# Weighing mutations in a minibinder against XerD

The target is the core-binding domain of the tyrosine recombinase XerD from Agrobacterium fabrum.

Target sequence: GRDGARLESFLEMMSAERGAAANTLSSYEHDLADLREFLGRRGQSLTEAQTPDLSAYLTHLAAQGFAATSQARRLSSMRQFYRFLY

Starting binder sequence: MSIEELKEKLQELIEFAEGVKSDKYYGLDSRYINVLFQHIRELLDEGYSEEEVVDEAVELFFEVMGGDFSREKVRSLIEEAVKAIKKEMQ

The two are predicted to dock like this:
Amino acid sequence: GRDGARLESFLEMMSAERGAAANTLSSYEHDLADLREFLGRRGQSLTEAQTPDLSAYLTHLAAQGFAATSQARRLSSMRQFYRFLY
Amino acid sequence: MSIEELKEKLQELIEFAEGVKSDKYYGLDSRYINVLFQHIRELLDEGYSEEEVVDEAVELFFEVMGGDFSREKVRSLIEEAVKAIKKEMQ
């Protein structure tokens, strides 16, 4: 689908244009897949998500007890992906 | 300087370094900064020294953000943040 194509393009850009290591790419993919699943449960796609949807995801992570460092890494993945799209 | 003012300065630093502002990113930068400050609080609450907390927070900032940030500027703001947070906790 559109989310899959955009995610694949993002990972390819990070690999080819920014030289991201394989474990860095795996982390981006894992983080964004988790976000995509969360958004899907709310009837949203990665490309259609708005700021309130993303804020809800971060609130969800905090409520699940994720460490601050884990939340920060996921935030970084989200910022890089959405910067790529827009 | 207040905690809120320090958060604003860090947000401005991130936005300047990225060179582009987007409505989709506006809330995410603020949330990241809040998470960073929460990490600082957690380390201070665990009894780490100010220097240890600064070192860890700076490392986290660059590990997550990367890029061409001035290490001296980032560290300076984080040092002020650690002091402000420690004072607030007392």
């Amino acid at each position: 689908g559109r989310d899959g194509a955009r995610l694949e393009s993002f990972l390819e850009m990070m690999s080819a244009e920014r030289g991201a290591a394989a474990n860095t790419l795996s982390s981006y993919e894992h983080d964004l897949a988790d976000l995509r699943e969360f958004l899907g449960r709310r009837g949203q796609s990665l490309t259609e998500a708005q700021t309130p949807d993303l804020s809800a995801y971060l609130t969800h992570l905090a409520a699940q007890g994720f460490a601050a460092t884990s939340q920060a890494r996921r935030l970084s993945s989200m910022r890089q992906f959405y910067r790529f799209l827009y | 300087m207040s905690i809120e003012e320090l958060k604003e300065k860090l947000q401005e630093l991130i936005e300047f370094a990225e060179g582009v502002k987007s409505d989709k990113y506006y809330g995410l930068d603020s949330r990241y900064i809040n998470v960073l400050f929460q990490h600082i609080r957690e380390l201070l609450d665990e009894g780490y020294s100010e220097e240890e907390v600064v070192d860890e927070a700076v490392e986290l900032f660059f590990e997550v953000m990367g890029g061409d940030f001035s290490r001296e500027k980032v560290r300076s703001l984080i040092e002020e943040a650690v002091k402000a947070i420690k004072k607030e906790m007392q």

Every structure and every effect on binding described here is computed rather than measured.

## 1. Y25F

Q: Binder Tyr25 lies in helix 2, its partners unknown because the starting design cannot be reliably placed on the target. Is Y25F predicted to be enhancing, neutral or detrimental?

A: Neutral. Placement stays uncertain, and the hydroxyl seems to matter little. The start remains the parent sequence, the best so far and the base for the next design.

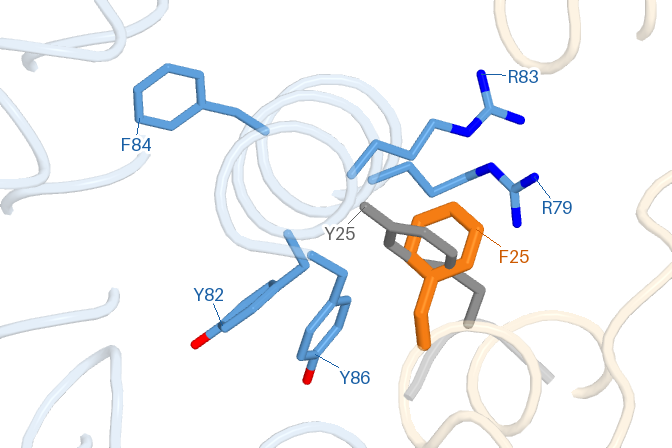
Y25F, with the old side chain gray, the new one orange, and target residues including Tyr82, Arg83 and Tyr86 blue. Only one of the repeated predictions is pictured each time, with dashes for its possible hydrogen bonds; some don't hold up in repeat predictions, and the text doesn't count them.

## 2. K24L

Q: How would you rate K24L, which replaces a positive charge in binder helix 2 with a hydrophobic side chain?

A: Neutral for predicted binding, most likely. Leu24 finds no consistent partner on the target, which may be why.

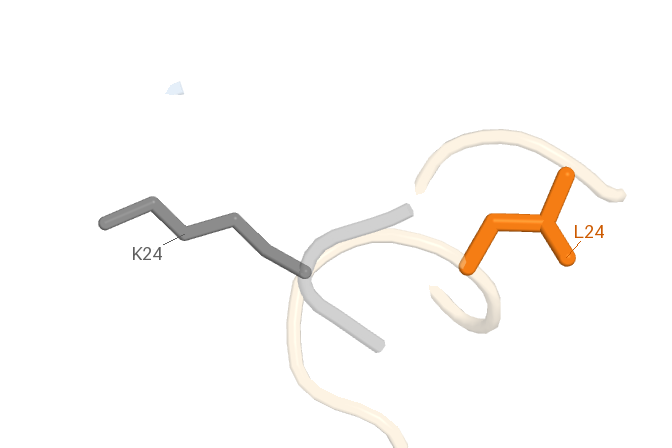
K24L, with the old binder overlaid on the new pose and no target residue near enough to draw.

## 3. V35M

Q: Binder Val35, also in helix 2, has no established contacts. Is the binder expected to attach better after V35M?

A: No, about as before. The pose is still unresolved, but one hydrophobic residue can plausibly stand in for another.

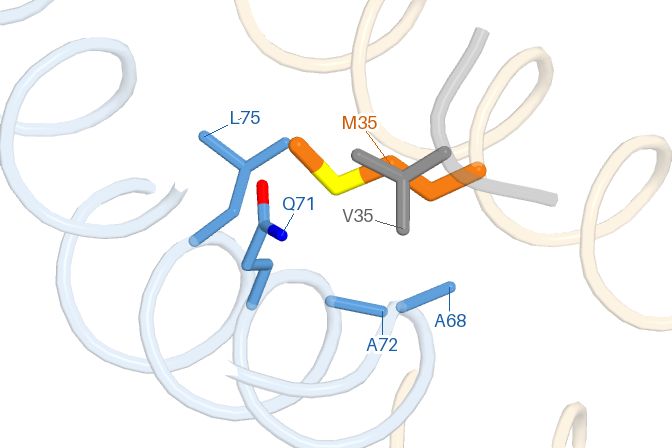
V35M with target Ala68, Gln71, Ala72 and Leu75.

## 4. V64E

Q: Does V64E, which puts an acid in binder helix 3, reduce predicted binding?

A: Yes, it reduces it. Neither side chain has trustworthy contacts, though a charge would be costly if this position is shielded from water.

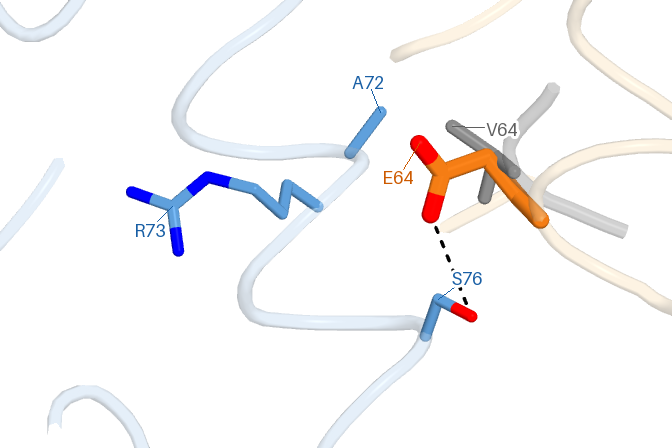
V64E with target Ala72, Arg73 and Ser76.

## 5. D45E

Q: D45E lengthens an acidic side chain in binder helix 2 by one carbon. Is its modelled effect enhancing, neutral or detrimental?

A: Neutral. No dependable pose emerges, and with the charge preserved, the change may be too small to matter.

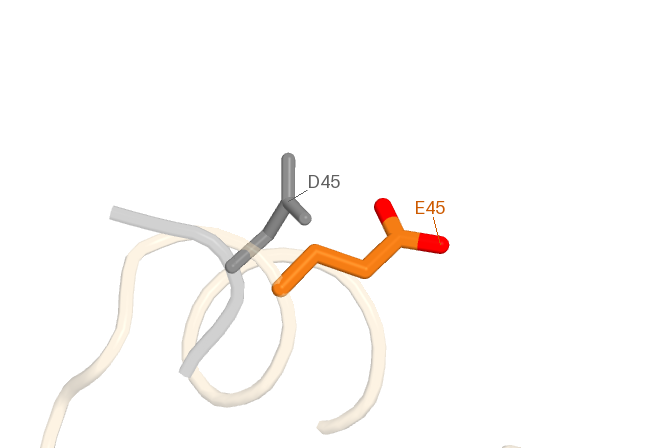
D45E, with no target residue close enough to show.

## 6. V35N

Q: How would you rate V35N, which gives binder position 35 a small polar amide?

A: Harmful, most likely, by the prediction. Contacts remain uncertain, but the tolerance for methionine suggests that losing hydrophobic character is the problem.

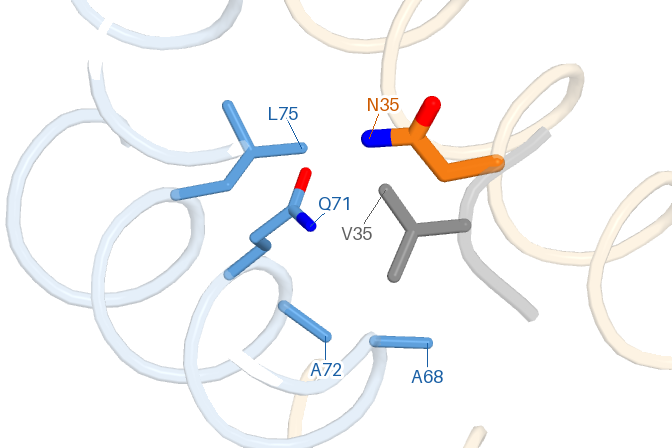
V35N alongside target Ala68, Gln71, Ala72 and Leu75.

## 7. K24W

Q: K24W exchanges binder Lys24 for a large aromatic residue. Does the modelled binder attach better?

A: No, about as before, and its placement is still unclear. Like leucine, tryptophan suggests that extra hydrophobic surface buys little here.

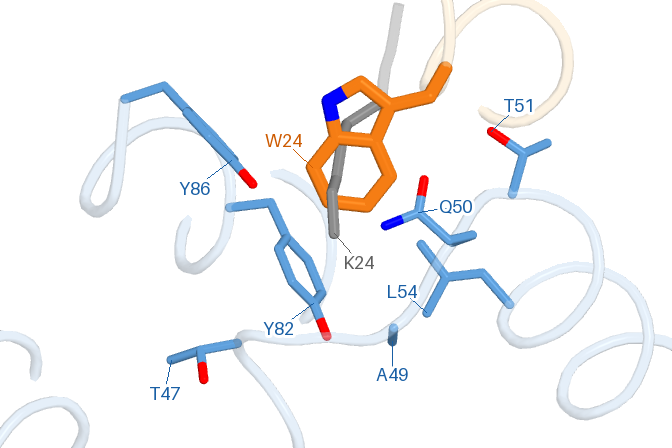
K24W with target residues including Ala49, Gln50 and Tyr82.

## 8. D29L

Q: D29L removes a negative charge from binder helix 2. Does it reduce computed binding?

A: No, binding holds. Without a reliable pose before or after, contacts cannot tell us why.

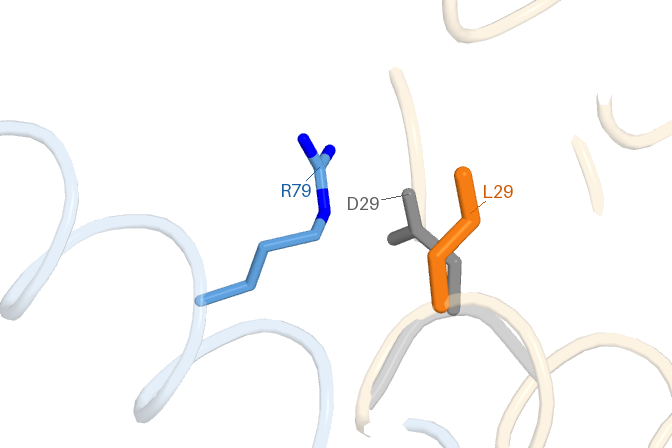
D29L with target Arg79.

## 9. M65L

Q: Binder Met65 sits in a loop, its partners undetermined. Would you classify M65L as enhancing, neutral or detrimental to predicted affinity?

A: Neutral. The docking remains doubtful, but leucine is similarly sized and nonpolar, so it probably serves equally well.

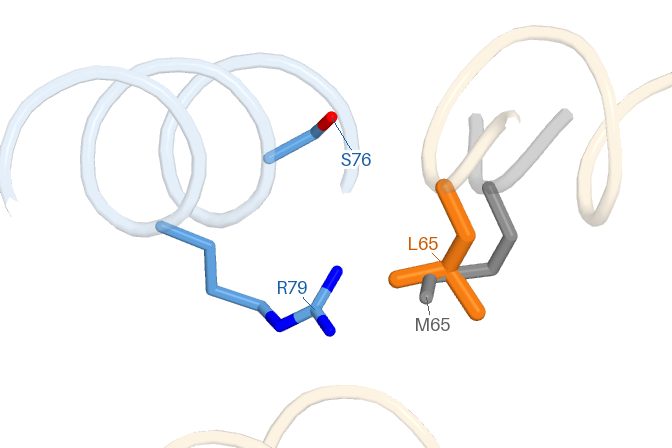
M65L with target Ser76 and Arg79.

## 10. V64N

Q: How does V64N rate, with an uncharged polar residue replacing binder Val64?

A: Most likely neutral in the model, with the pose still unsettled. This suggests that glutamate's penalty comes from its charge or length rather than polarity alone.

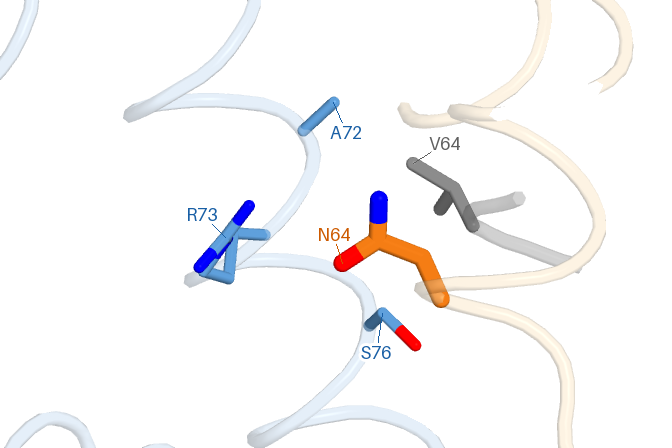
V64N alongside target Ala72, Arg73 and Ser76.

## 11. V35E

Q: Could you say whether V35E, which makes binder position 35 acidic, improves predicted attachment?

A: No, the binder attaches less well. Contacts cannot be assigned, but two polar replacements now lose ground where methionine holds it, pointing to a hydrophobic requirement.

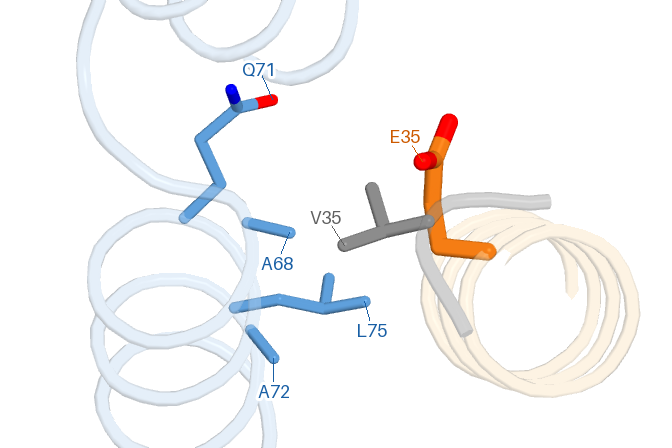
V35E with target Ala68, Gln71, Ala72 and Leu75.

## 12. H39K

Q: H39K trades a ring in binder helix 2 for a flexible, positively charged chain. Does it reduce expected binding?

A: Yes, it does. Histidine's compact shape may fit better, or the charge may be unwelcome; the poses are too uncertain to decide.

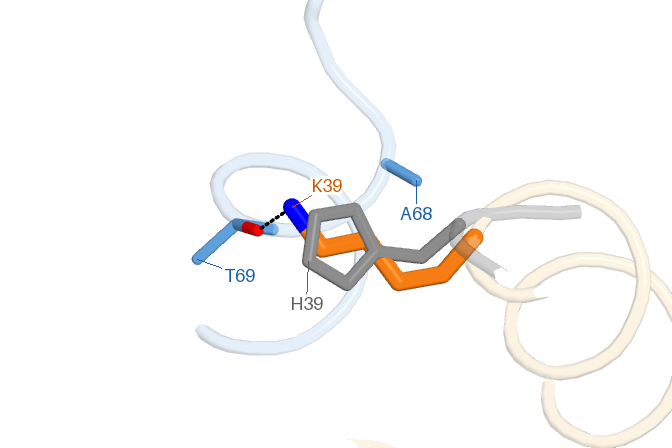
H39K with target Ala68 and Thr69.

## 13. E18W

Q: E18W swaps an acid in binder helix 1 for a bulky aromatic. Is the computed effect enhancing, neutral or detrimental?

A: Neutral, with no reliable contacts to explain it. The parent sequence is still the starting one.

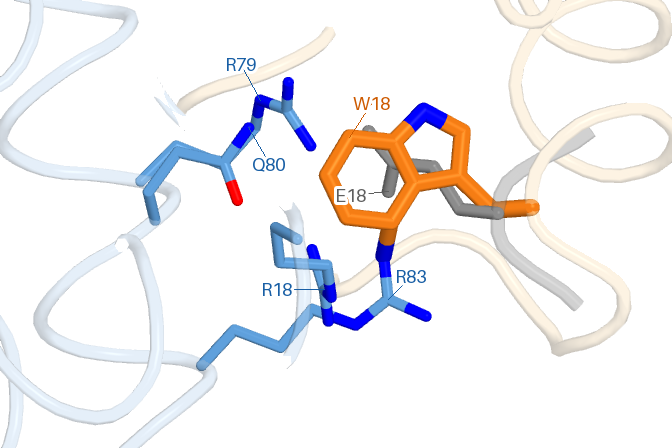
E18W, with the old binder overlaid on the new pose, and target Arg18, Arg79, Gln80 and Arg83.

## 14. G66D

Q: Binder Gly66 is a loop residue with no side chain and no known partner. How would you rate G66D?

A: Beneficial to predicted binding, most likely. Asp66 forms a salt bridge with target Arg18, and this charge pairing may help settle the binder in place. The design becomes the parent sequence.

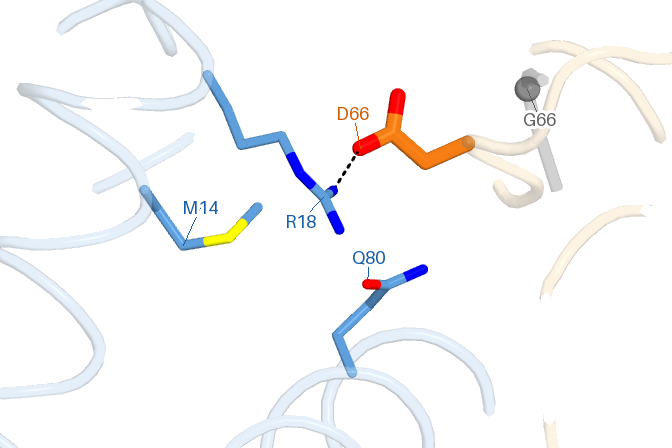
G66D with target Met14, Arg18 and Gln80.

## 15. R31L

Q: Binder Arg31, in helix 2, rests against target Leu58 and Leu75. Is the binder predicted to attach better after R31L?

A: Yes, it attaches better. Leu31 lies against target Ser55 and Leu58, and binder Tyr32 gains contact with target Leu75, although binder Asp66 loses its bridge to target Arg18. This largely nonpolar patch probably suits leucine better than a charged group. R31L joins the parent sequence.

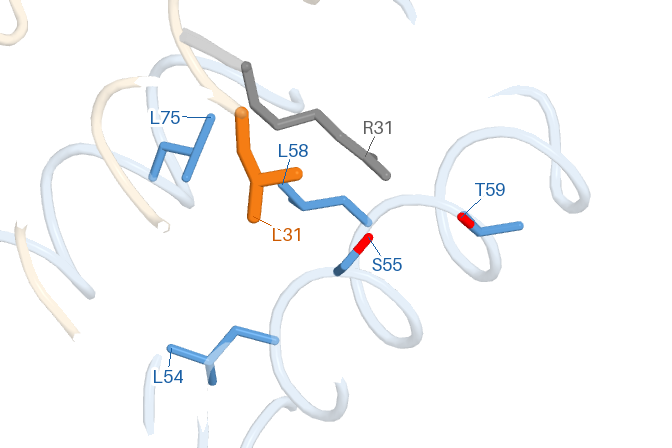
R31L with target residues including Leu54, Ser55, Leu58 and Leu75.

## 16. Y32F

Q: Next along helix 2, binder Tyr32 contacts target Ala72 and Leu75. Does Y32F reduce modelled binding?

A: No, it increases it greatly. Phe32 touches the same two residues, so the gain probably comes from removing a hydroxyl that these nonpolar side chains cannot hydrogen-bond with. The mutation is carried forward.

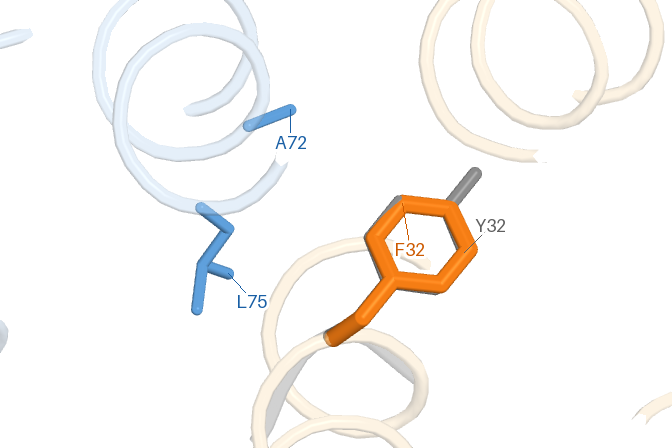
Y32F with target Ala72 and Leu75.

## 17. Y25Q

Q: In the current parent sequence, binder Tyr25 leans on target Tyr86. Is Y25Q enhancing, neutral or detrimental to computed affinity?

A: Enhancing, and it is kept. Gln25 only grazes target Arg83, which hardly explains the gain. An aromatic ring may be awkward here, which would fit the neutral Y25F, though that comparison uses an earlier parent sequence.

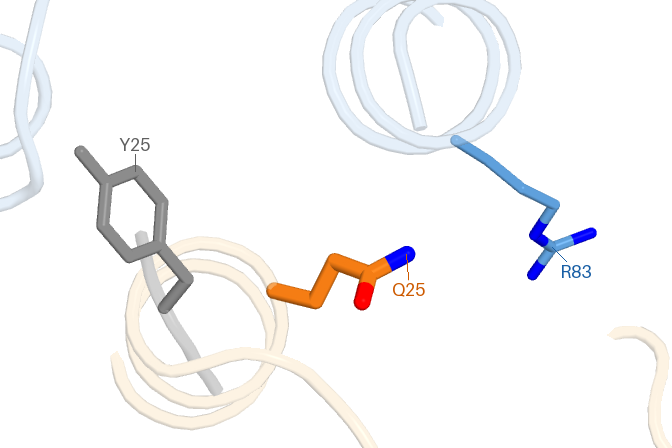
Y25Q, with the old binder overlaid on the new pose, and target Arg83.

## 18. F32Y

Q: Binder Phe32 sits against target Ala72 and Leu75. How would you rate F32Y with Gln25 now in place?

A: Harmful to predicted binding, most likely. Tyr32 keeps both partners, but binder Val35 loses contact with target Ala72, and binder His39 with target Thr69. Accommodating the hydroxyl may nudge this stretch of helix away. Phe32 stays.

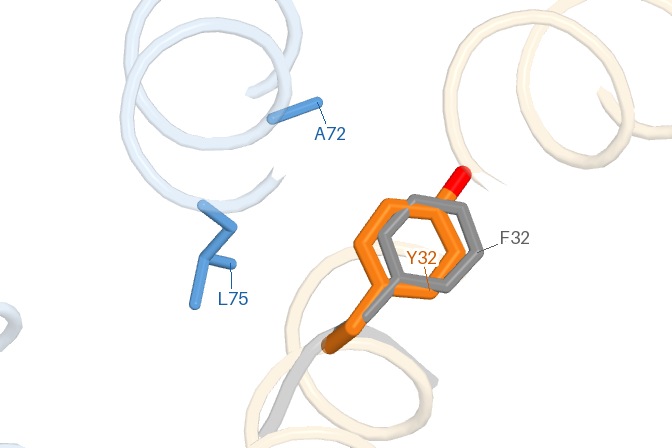
F32Y with target Ala72 and Leu75.

## What the predictions favor

The best design carries Y25Q/R31L/Y32F/G66D. It is predicted to bind far better than the start, with a confidently modelled interface.

Final binder sequence: MSIEELKEKLQELIEFAEGVKSDKQYGLDSLFINVLFQHIRELLDEGYSEEEVVDEAVELFFEVMDGDFSREKVRSLIEEAVKAIKKEMQ

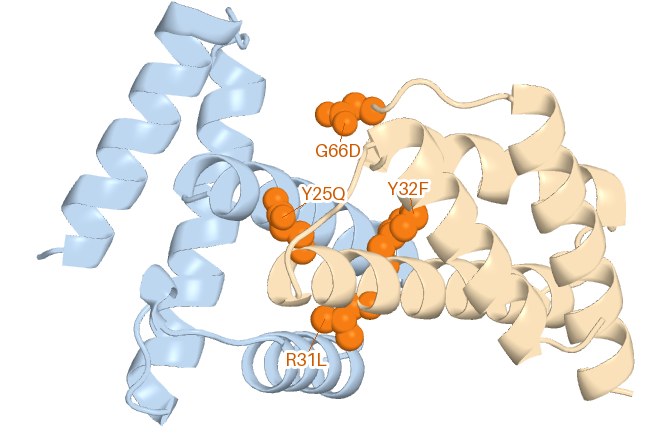
The final complex, with the target pale blue, the binder pale orange, and side chains that differ from the start as orange spheres.

The predictions favor a largely hydrophobic face on binder helix 2, laid against the target's helices. Binder Leu28 meets target Leu54, Met78, Arg79 and Tyr82, while binder Leu31 covers target Leu54, Ser55 and Leu58. Binder Phe32 and Val35 share target Ala72 and Leu75, and binder His39 reaches target Ala68 and Thr69. From helix 3, binder Leu60 and Val64 also close on target Ala72.

Beside this patch, the target's arginines meet acids. Binder Glu18 pairs with target Arg79 and Arg83, and binder Asp29 with target Arg79. Binder Asp66 now bridges to target Arg83 and hydrogen-bonds to target Gln80. Of these acids, only Asp66 is supported by a predicted gain; replacing either of the others is neutral in the poorly placed starting design.

For the binder, then, the predictions favor leucine at 31, phenylalanine at 32, a hydrophobic residue at 35, histidine at 39, glutamine at 25 and aspartate at 66. They disfavor tyrosine's hydroxyl at 32, asparagine at 35, and charge on the packing face: arginine at 31, lysine at 39, or glutamate at 35 or 64.